The target was a DUF3826 domain-containing protein from an unclassified Zunongwangia.

Target sequence: MVKYKYILIAIILGITGTINSQNLKDMSESDRDQYSRTSKWVSDLNIMDSSKTEKVRTLIFEQLKTIRDYHNSHSYTIVPEGINPKTGDKLSDLDRRIIAHSAQPADIHENFISSLRKELTEEQVVKILDYHTVGKVDFTMKAYKEIVPDLSTGEIKHVRGLLEEARERAIDFKNMEEISAIFEIYKTKAEAYLNSNGRDWRQLYKDYVNKNN

Starting minibinder: DDDDDDDEFFEGMAEIIEEFGDNPKVVIILFEVFKLFSLFSENPKEFKKKFIELLRKRGGPAADELLKKVEKL

Predicted complex (target, then binder):
């Protein structure tokens, strides 16, 4: 109860905060970079109200800062070196980063999404999530439609659902390697689904590569 | 030391995907890059370096255009 209350207060304070050129001078380089990225994303939403624009910009900026600060305070080196019990392979540093960073409190994610939905349409919320994940959902779905001939409506729905789930998970991460690793997990699931549905994914991809060399 | 991606690199990758993501040769490159780096990359600077190396090895007009964009990042 008390922990939840403080998390709500922090999000509300982030929503009402404003950033201007003077605040940019006082910010760290990382904060300035995150502010710049946030500003580009928000500008693409075509929000007519300047007050709402600033509120949304602050909300996203504070979220990116929260994720960065959590990850920086939870170094992957606290995850022991070891062996993946399913594969027998050594845990990579990237594996250990995913483990350490995925332990982030779930309410950080949940409160962010809830706060976005209070200010934005679902289409605008999805745009923000897509910016965070560099458009990987649509890119990957379009690629699957080209690689797998006659991809059915049911197959499209299932594969897209997996990619959208990947996006939901990936917005808790801030670097390309971790975001890409999350998406590769869900691509593996999508490709396994396609195989179970009578496709030969490996052969289809090989054929696609051969046709386009 | 930890780990923030360069925000310009992030936006650059988004632009590459949006601008070139319809080109089958680029799709193949990006599929290979994202898979490769999800398996063993240690930091963002290694990701960019390996991406550049793959583009140079593959060659061709699609890879050359991507290389120009990536090297600016």
């Amino acid at each position: 109860m008390v922990k939840y209350k403080y998390i709500l207060i922090a999000i509300i304070l982030g929503i009402t905060g404003t950033i201007n050129s003077q605040n940019l001078k006082d910010m760290s380089e990382s904060d300035r970079d995150q502010y710049s990225r946030t500003s580009k994303w928000v500008s693409d939403l075509n929000i007519m109200d300047s007050s709402k624009t600033e509120k949304v910009r602050t909300l996203i900026f504070e979220q990116l800062k929260t994720i960065r600060d959590y990850h920086n305070s939870h170094s992957y080196t606290i995850v022991p070196e070891g062996i993946n019990p399913k594969t027998g392979d050594k845990l990579s540093d990237l594996d250990r980063r995913i483990i350490a960073h995925s332990a982030q409190p779930a309410d950080i994610h949940e409160n962010f999404i809830s706060s976005l939905r209070k200010e934005l349409t679902e289409e605008q919320v999805v745009k923000i999530l897509d910016y965070h994940t560099v458009g990987k959902v649509d890119f990957t779905m379009k690629a699957y439609k080209e690689i797998v001939p006659d991809l059915s409506t049911g197959e499209i729905k299932h594969v897209r659902g997996l990619l959208e789930e990947a996006r939901e998970r990936a917005i808790d991460f801030k670097n390309m390697e971790e975001i890409s690793a999350i998406f590769e997990i869900y691509k593996t699931k999508a490709e396994a689904y396609l195989n179970s549905n009578g496709r030969d994914w490996r052969q289809l991809y090989k054929d696609y590569v051969n046709k386009n060399n | 030391d930890d780990d923030d991606d360069d925000d310009e690199f992030f936006e650059g990758m988004a632009e590459i995907i949006e601008e070139f993501g319809d080109n089958p040769k680029v799709v193949i490159i990006l599929f290979e890059v994202f898979k490769l780096f999800s398996l063993f990359s240690e930091n963002p600077k290694e990701f960019k370096k390996k991406f550049i190396e793959l583009l140079r090895k593959r060659g061709g007009p699609a890879a050359d255009e991507l290389l120009k964009k990536v090297e600016k990042l």

All structures here were modeled, and every effect on binding is a prediction drawn from them, not a measurement.

Round 1 combined F9I and K35Y, and predicted binding was sharply reduced. In the first helix, binder F9 had only grazed target M176, while K35, in the second, had formed a salt bridge with target E184. Tyrosine cannot supply that positive charge, but the variant had no reliable pose, so the cause remained uncertain. The starting design stayed the running best.

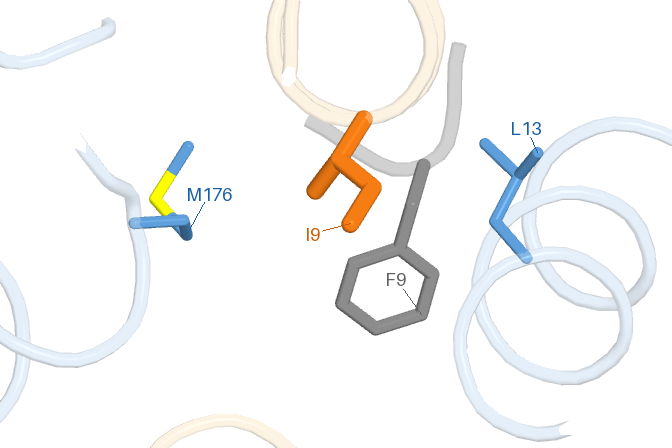
F9I near target L13 and M176, with the old side chain gray, the new one orange and target residues blue. Here and below, any dashes link polar atoms that lie close in one sampled model; the description keeps to bonds found in a majority of the models.

Round 2 introduced D3Y and F37Q, which ranked better and became the running best. Near the binder's N-terminus, D3 had made little contact. The larger Y3 lay against target R68, H71, K174 and N175, and its backbone hydrogen-bonded to N72. In the second helix, Q37 brushed target L94, as F37 had, and also E177, A181 and E184. The ring's added packing or the glutamine's fit to polar surroundings could have explained the gain.

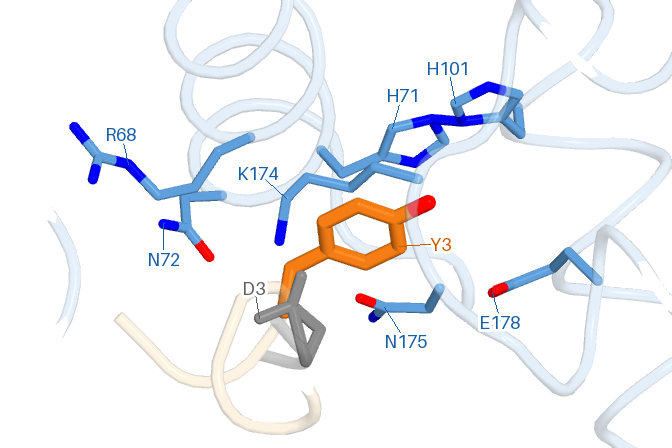
D3Y among target R68, H71, N72, K174 and N175.

In round 3, Y3D, V27I and E42L together were expected to enhance affinity. The restored aspartate now formed salt bridges with target R68 and K174 and a hydrogen bond with S30, so tyrosine was not essential there. Binder I27, one carbon larger than valine, kept its contact with target F139 and also reached A143. E42L gave up a hydrogen bond to the backbone of target D93 but removed a negative charge from beside that acidic residue. Any of these might have helped, and all three were carried forward.

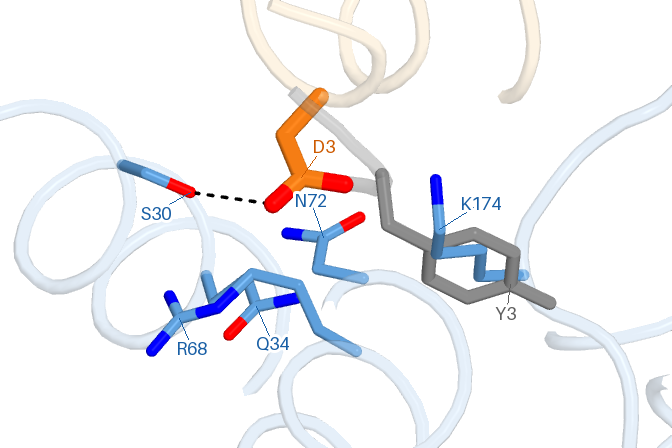
Y3D with target S30, R68 and K174, the old binder laid onto the new pose.

Round 4 tried F10Q, D22K and K35E, and the variant ranked far worse, with no dependable pose. Binder F10 had rested on target V134, N175, M176 and I179, a largely nonpolar patch that glutamine would probably cover poorly. D22K turned the binder's salt-bridge partner for target K142 into a like charge. Binder K35 had by then been making only faint contact with target E184, which left the other substitutions as likelier causes.

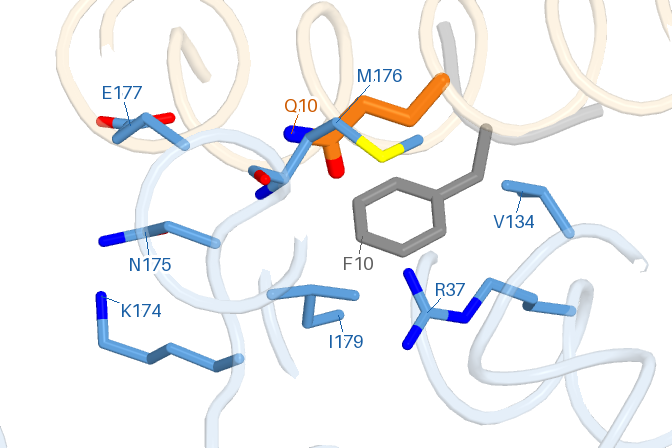
F10Q near target V134, N175, M176 and I179, laid onto the earlier design's pose.

With E11K, D22R, Q37S and P44R in round 5, predicted binding was greatly reduced. Binder E11 and D22 had paired with target K40 and K142, and both charges were now reversed. Binder Q37 had settled against target M176 and E177 with a hydrogen bond to S180, a reach serine might not match, whereas P44 had been peripheral. Repulsion from the lysines was plausible, though no trustworthy pose emerged to show it.

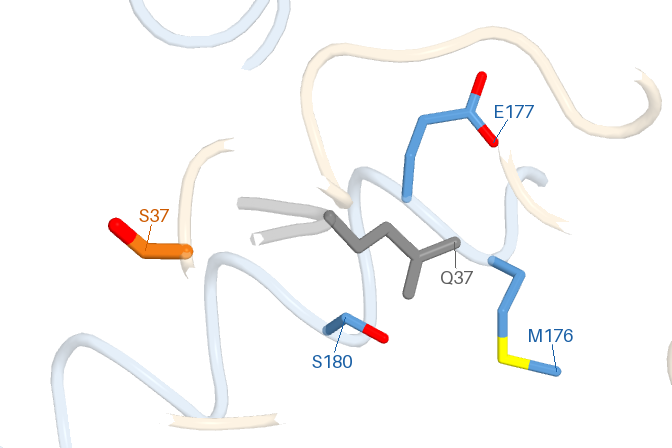
Q37S near target M176, E177 and S180, laid onto the earlier design's pose.

Round 6 made D7E, L30F, F31Y and E32K, a set expected to reduce affinity severely. Binder F31 had occupied a pocket formed by target F139, A143, Y144, I147, K187 and W201, with binder L30 alongside on F139. An added hydroxyl and a bulkier neighbor may have crowded this mostly hydrophobic site. D7E lengthened the binder's partner for target R37, and E32 had lacked any steady target contact. Without a credible pose, these effects could not be separated.

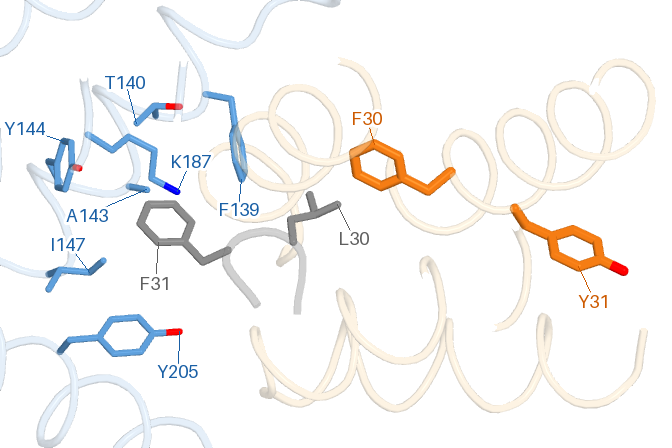
F31Y and L30F near target F139, A143, Y144 and I147, laid onto the earlier design's pose.

Round 7, with E11D, F31I and K35I, ranked much worse and could not be placed reliably on the target. Isoleucine kept binder position 31 hydrophobic, but its short, branched side chain probably could not fill the space of a flat ring. E11D preserved the charge facing target K40, and K35I altered a marginal contact with target E184.

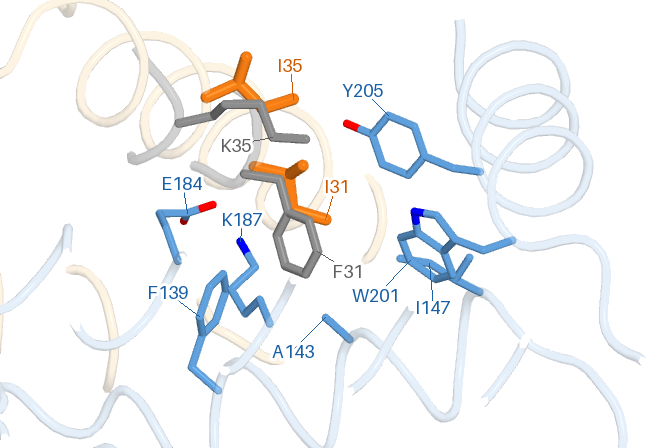
F31I and K35I near target F139, I147, E184 and W201, laid onto the earlier design's pose.

Round 8 paired M13F with F31N, and predicted binding was heavily reduced. This variant did have a pose to inspect. Binder F13 lay on target M176 just as methionine had. Binder N31 hydrogen-bonded to target K187 and Y205 but lost the ring's packing against F139, A143, Y144, I147 and W201. The likely lesson was that new hydrogen bonds did not repay the loss of buried hydrophobic surface.

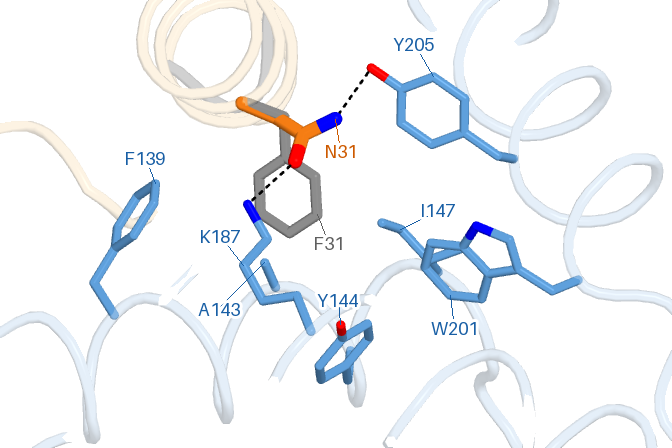
F31N among target F139, A143, Y144, I147, K187, W201 and Y205.

The substitutions of round 9, I27V, I28P, S38Y and S41Q, ranked far worse and gave no convincing pose. Binder I28 had packed against target Y208 and V209, and proline, lacking a backbone amide hydrogen, could have distorted the helix that carried F31. Tyrosine may have been too large where binder S38 met target A181 and E184. I27V restored the starting valine, while S41Q enlarged a loop residue beside target L94.

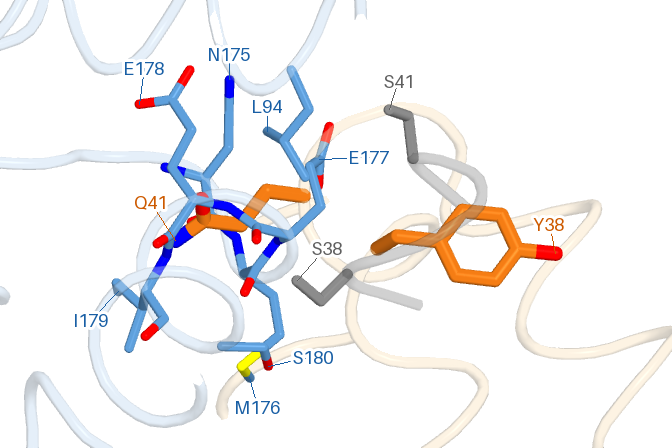
S41Q and S38Y near target L94, E177 and S180, laid onto the earlier design's pose.

Round 10 brought P24K, I27P, Q37F and S38N, which were expected to reduce affinity substantially. The binder lost the proline that had met target Y208 and N212 and gained one further into the helix, where I27 had touched target F139 and A143. F37 could not reproduce the glutamine's hydrogen bond to target S180, and N38 added bulk beside target A181. Helix disruption was a reasonable suspicion, but the pose was too uncertain to confirm it.

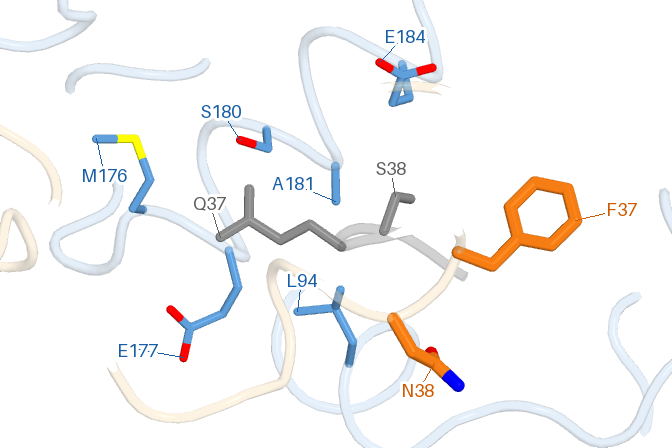
Q37F and S38N near target M176, S180, A181 and E184, laid onto the earlier design's pose.

In round 11, D3S, D7H and F31Q ranked far below the running best, again without a reliable pose. The first two removed the binder's negative charges facing target R68, K174 and R37, and the third offered a polar amide to the hydrophobic pocket. Every replacement of F31 had accompanied a large loss, although always alongside other substitutions.

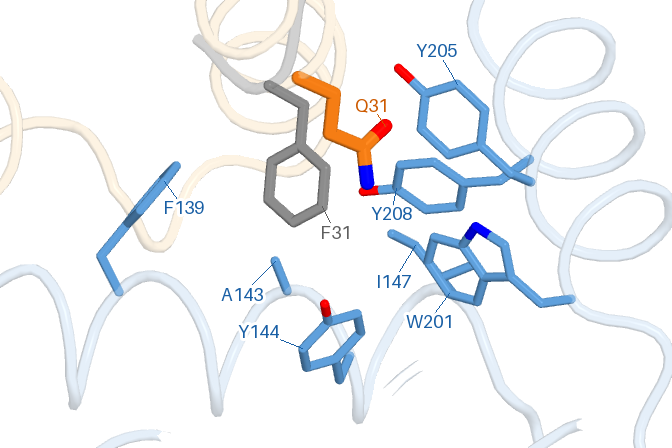
F31Q near target F139, A143, Y144, I147 and W201, laid onto the earlier design's pose.

Round 12 combined F10L, K35E, S38A and S41G, and predicted binding was improved. Binder L10 kept target V134 and M176 and exchanged N175 and I179 for R37, while neighboring binder E11 gained a salt bridge to R37. Binder A38 kept the contacts with target A181 and E184, and alanine generally favors helices more than serine does. E35 and G41 had little contact with the target, and the presence of E35 suggested that it alone had not caused the loss in round 4. All four entered the running best, with no way to credit just one.

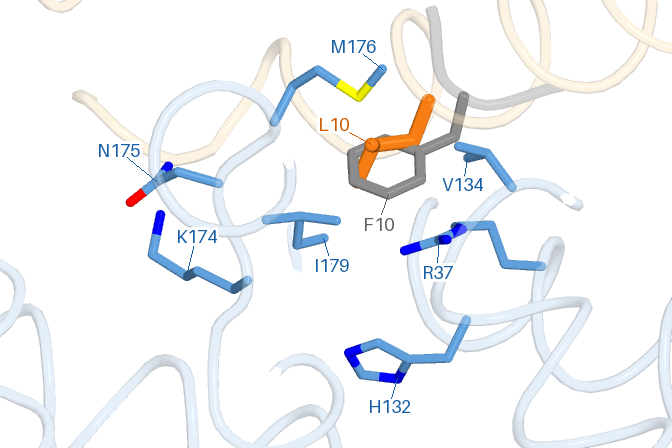
F10L among target R37, V134, N175, M176 and I179.

G21Y and E35Y, in round 13, ranked much worse and left no dependable pose. Binder G21 and E35 had only skimmed target F139 and E184, respectively, so lost contacts did not explain the result. The loop may have needed glycine's flexibility, or tyrosine may have fitted poorly at position 35, where it had also appeared in round 1.

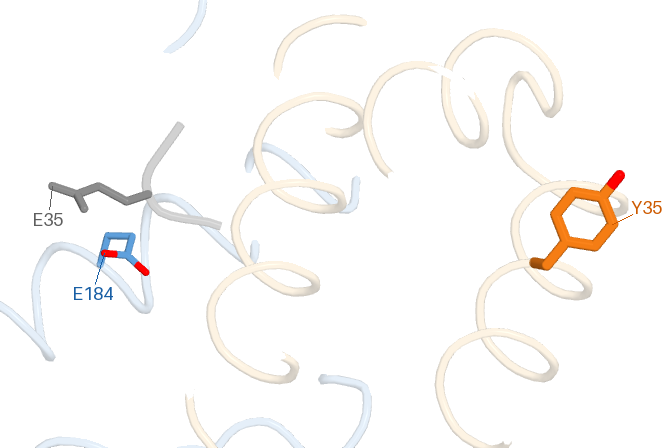
E35Y beside target E184, laid onto the earlier design's pose.

After E11D and I17V in round 14, predicted binding was essentially unchanged, and the running best stood. Binder D11 retained salt bridges with target R37 and K40, though not the hydrogen bond to W41, and binder V17 still lay on target F139. Both positions seemed to tolerate a shorter side chain of the same character, which also pointed away from E11D as the cause of the drop in round 7.

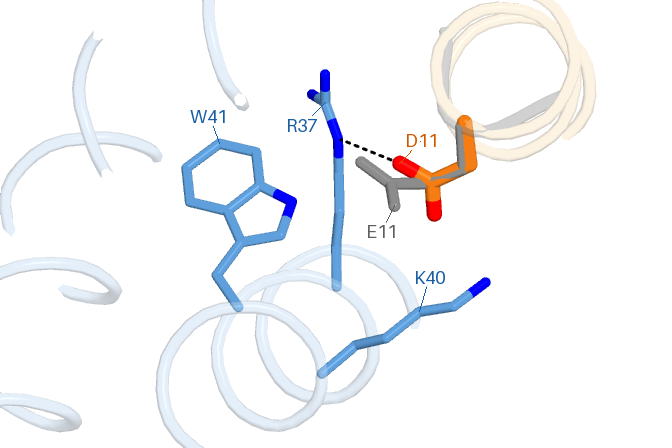
E11D with target R37, K40 and W41.

Round 15 tested E11V, D22E and K25R, which ranked worse. Binder V11 still touched target R37 but lost the salt bridges to R37 and K40 and the hydrogen bond to W41. Binder E22 maintained the pairing with target K142, while R25 made less contact with target N212 than lysine had. Since aspartate had been tolerated at position 11, the missing charge was the likeliest explanation.

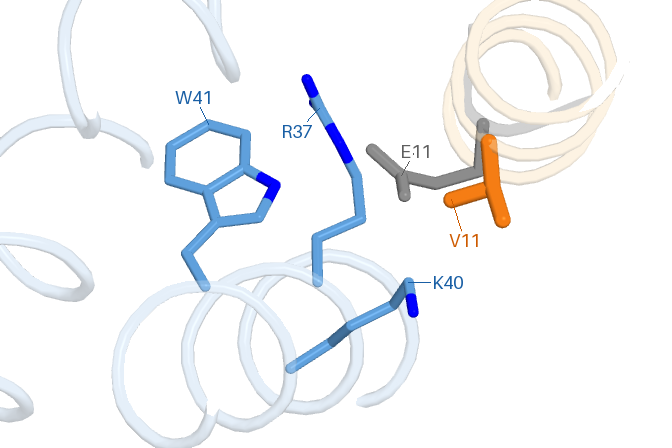
E11V with target R37, K40 and W41.

The best design overall came from round 12 and ranked far better than the start, with a confidently predicted interface. It carried F10L, V27I, K35E, F37Q, S38A, S41G and E42L.

Final sequence: DDDDDDDEFLEGMAEIIEEFGDNPKVIIILFEVFELQALFGLNPKEFKKKFIELLRKRGGPAADELLKKVEKL

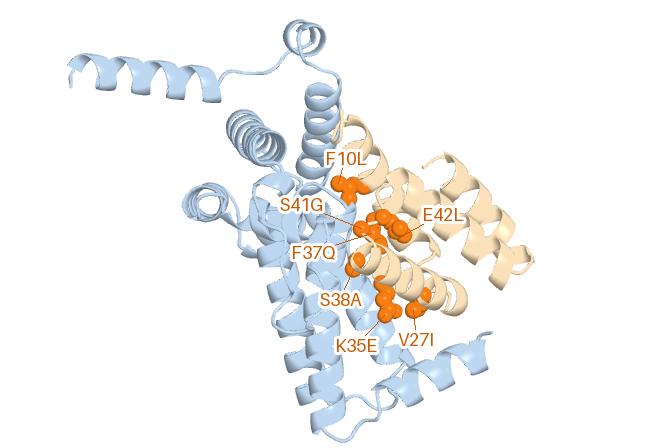
The final complex, with the target pale blue, the binder pale orange and side chains that differ from the start as orange spheres.

Against this target, the predictions favored a hydrophobic center anchored by binder F31 in the pocket around target F139, Y144, I147 and W201. Nonpolar binder residues at 17, 24, 27, 28 and 30 extended it across target F139, A143, Y208 and V209, while L10 and M13 covered the patch at target V134 and M176. Around these, the models favored acidic binder residues at 7, 11 and 22, facing target R37, K40 and K142, along with glutamine at 37 for target S180 and a small side chain at 38. The changes to avoid, inferred from combined substitutions, were replacing F31, removing or reversing those negative charges, making position 10 polar, placing proline at 27 or 28, and adding tyrosine at 21, 35 or 38.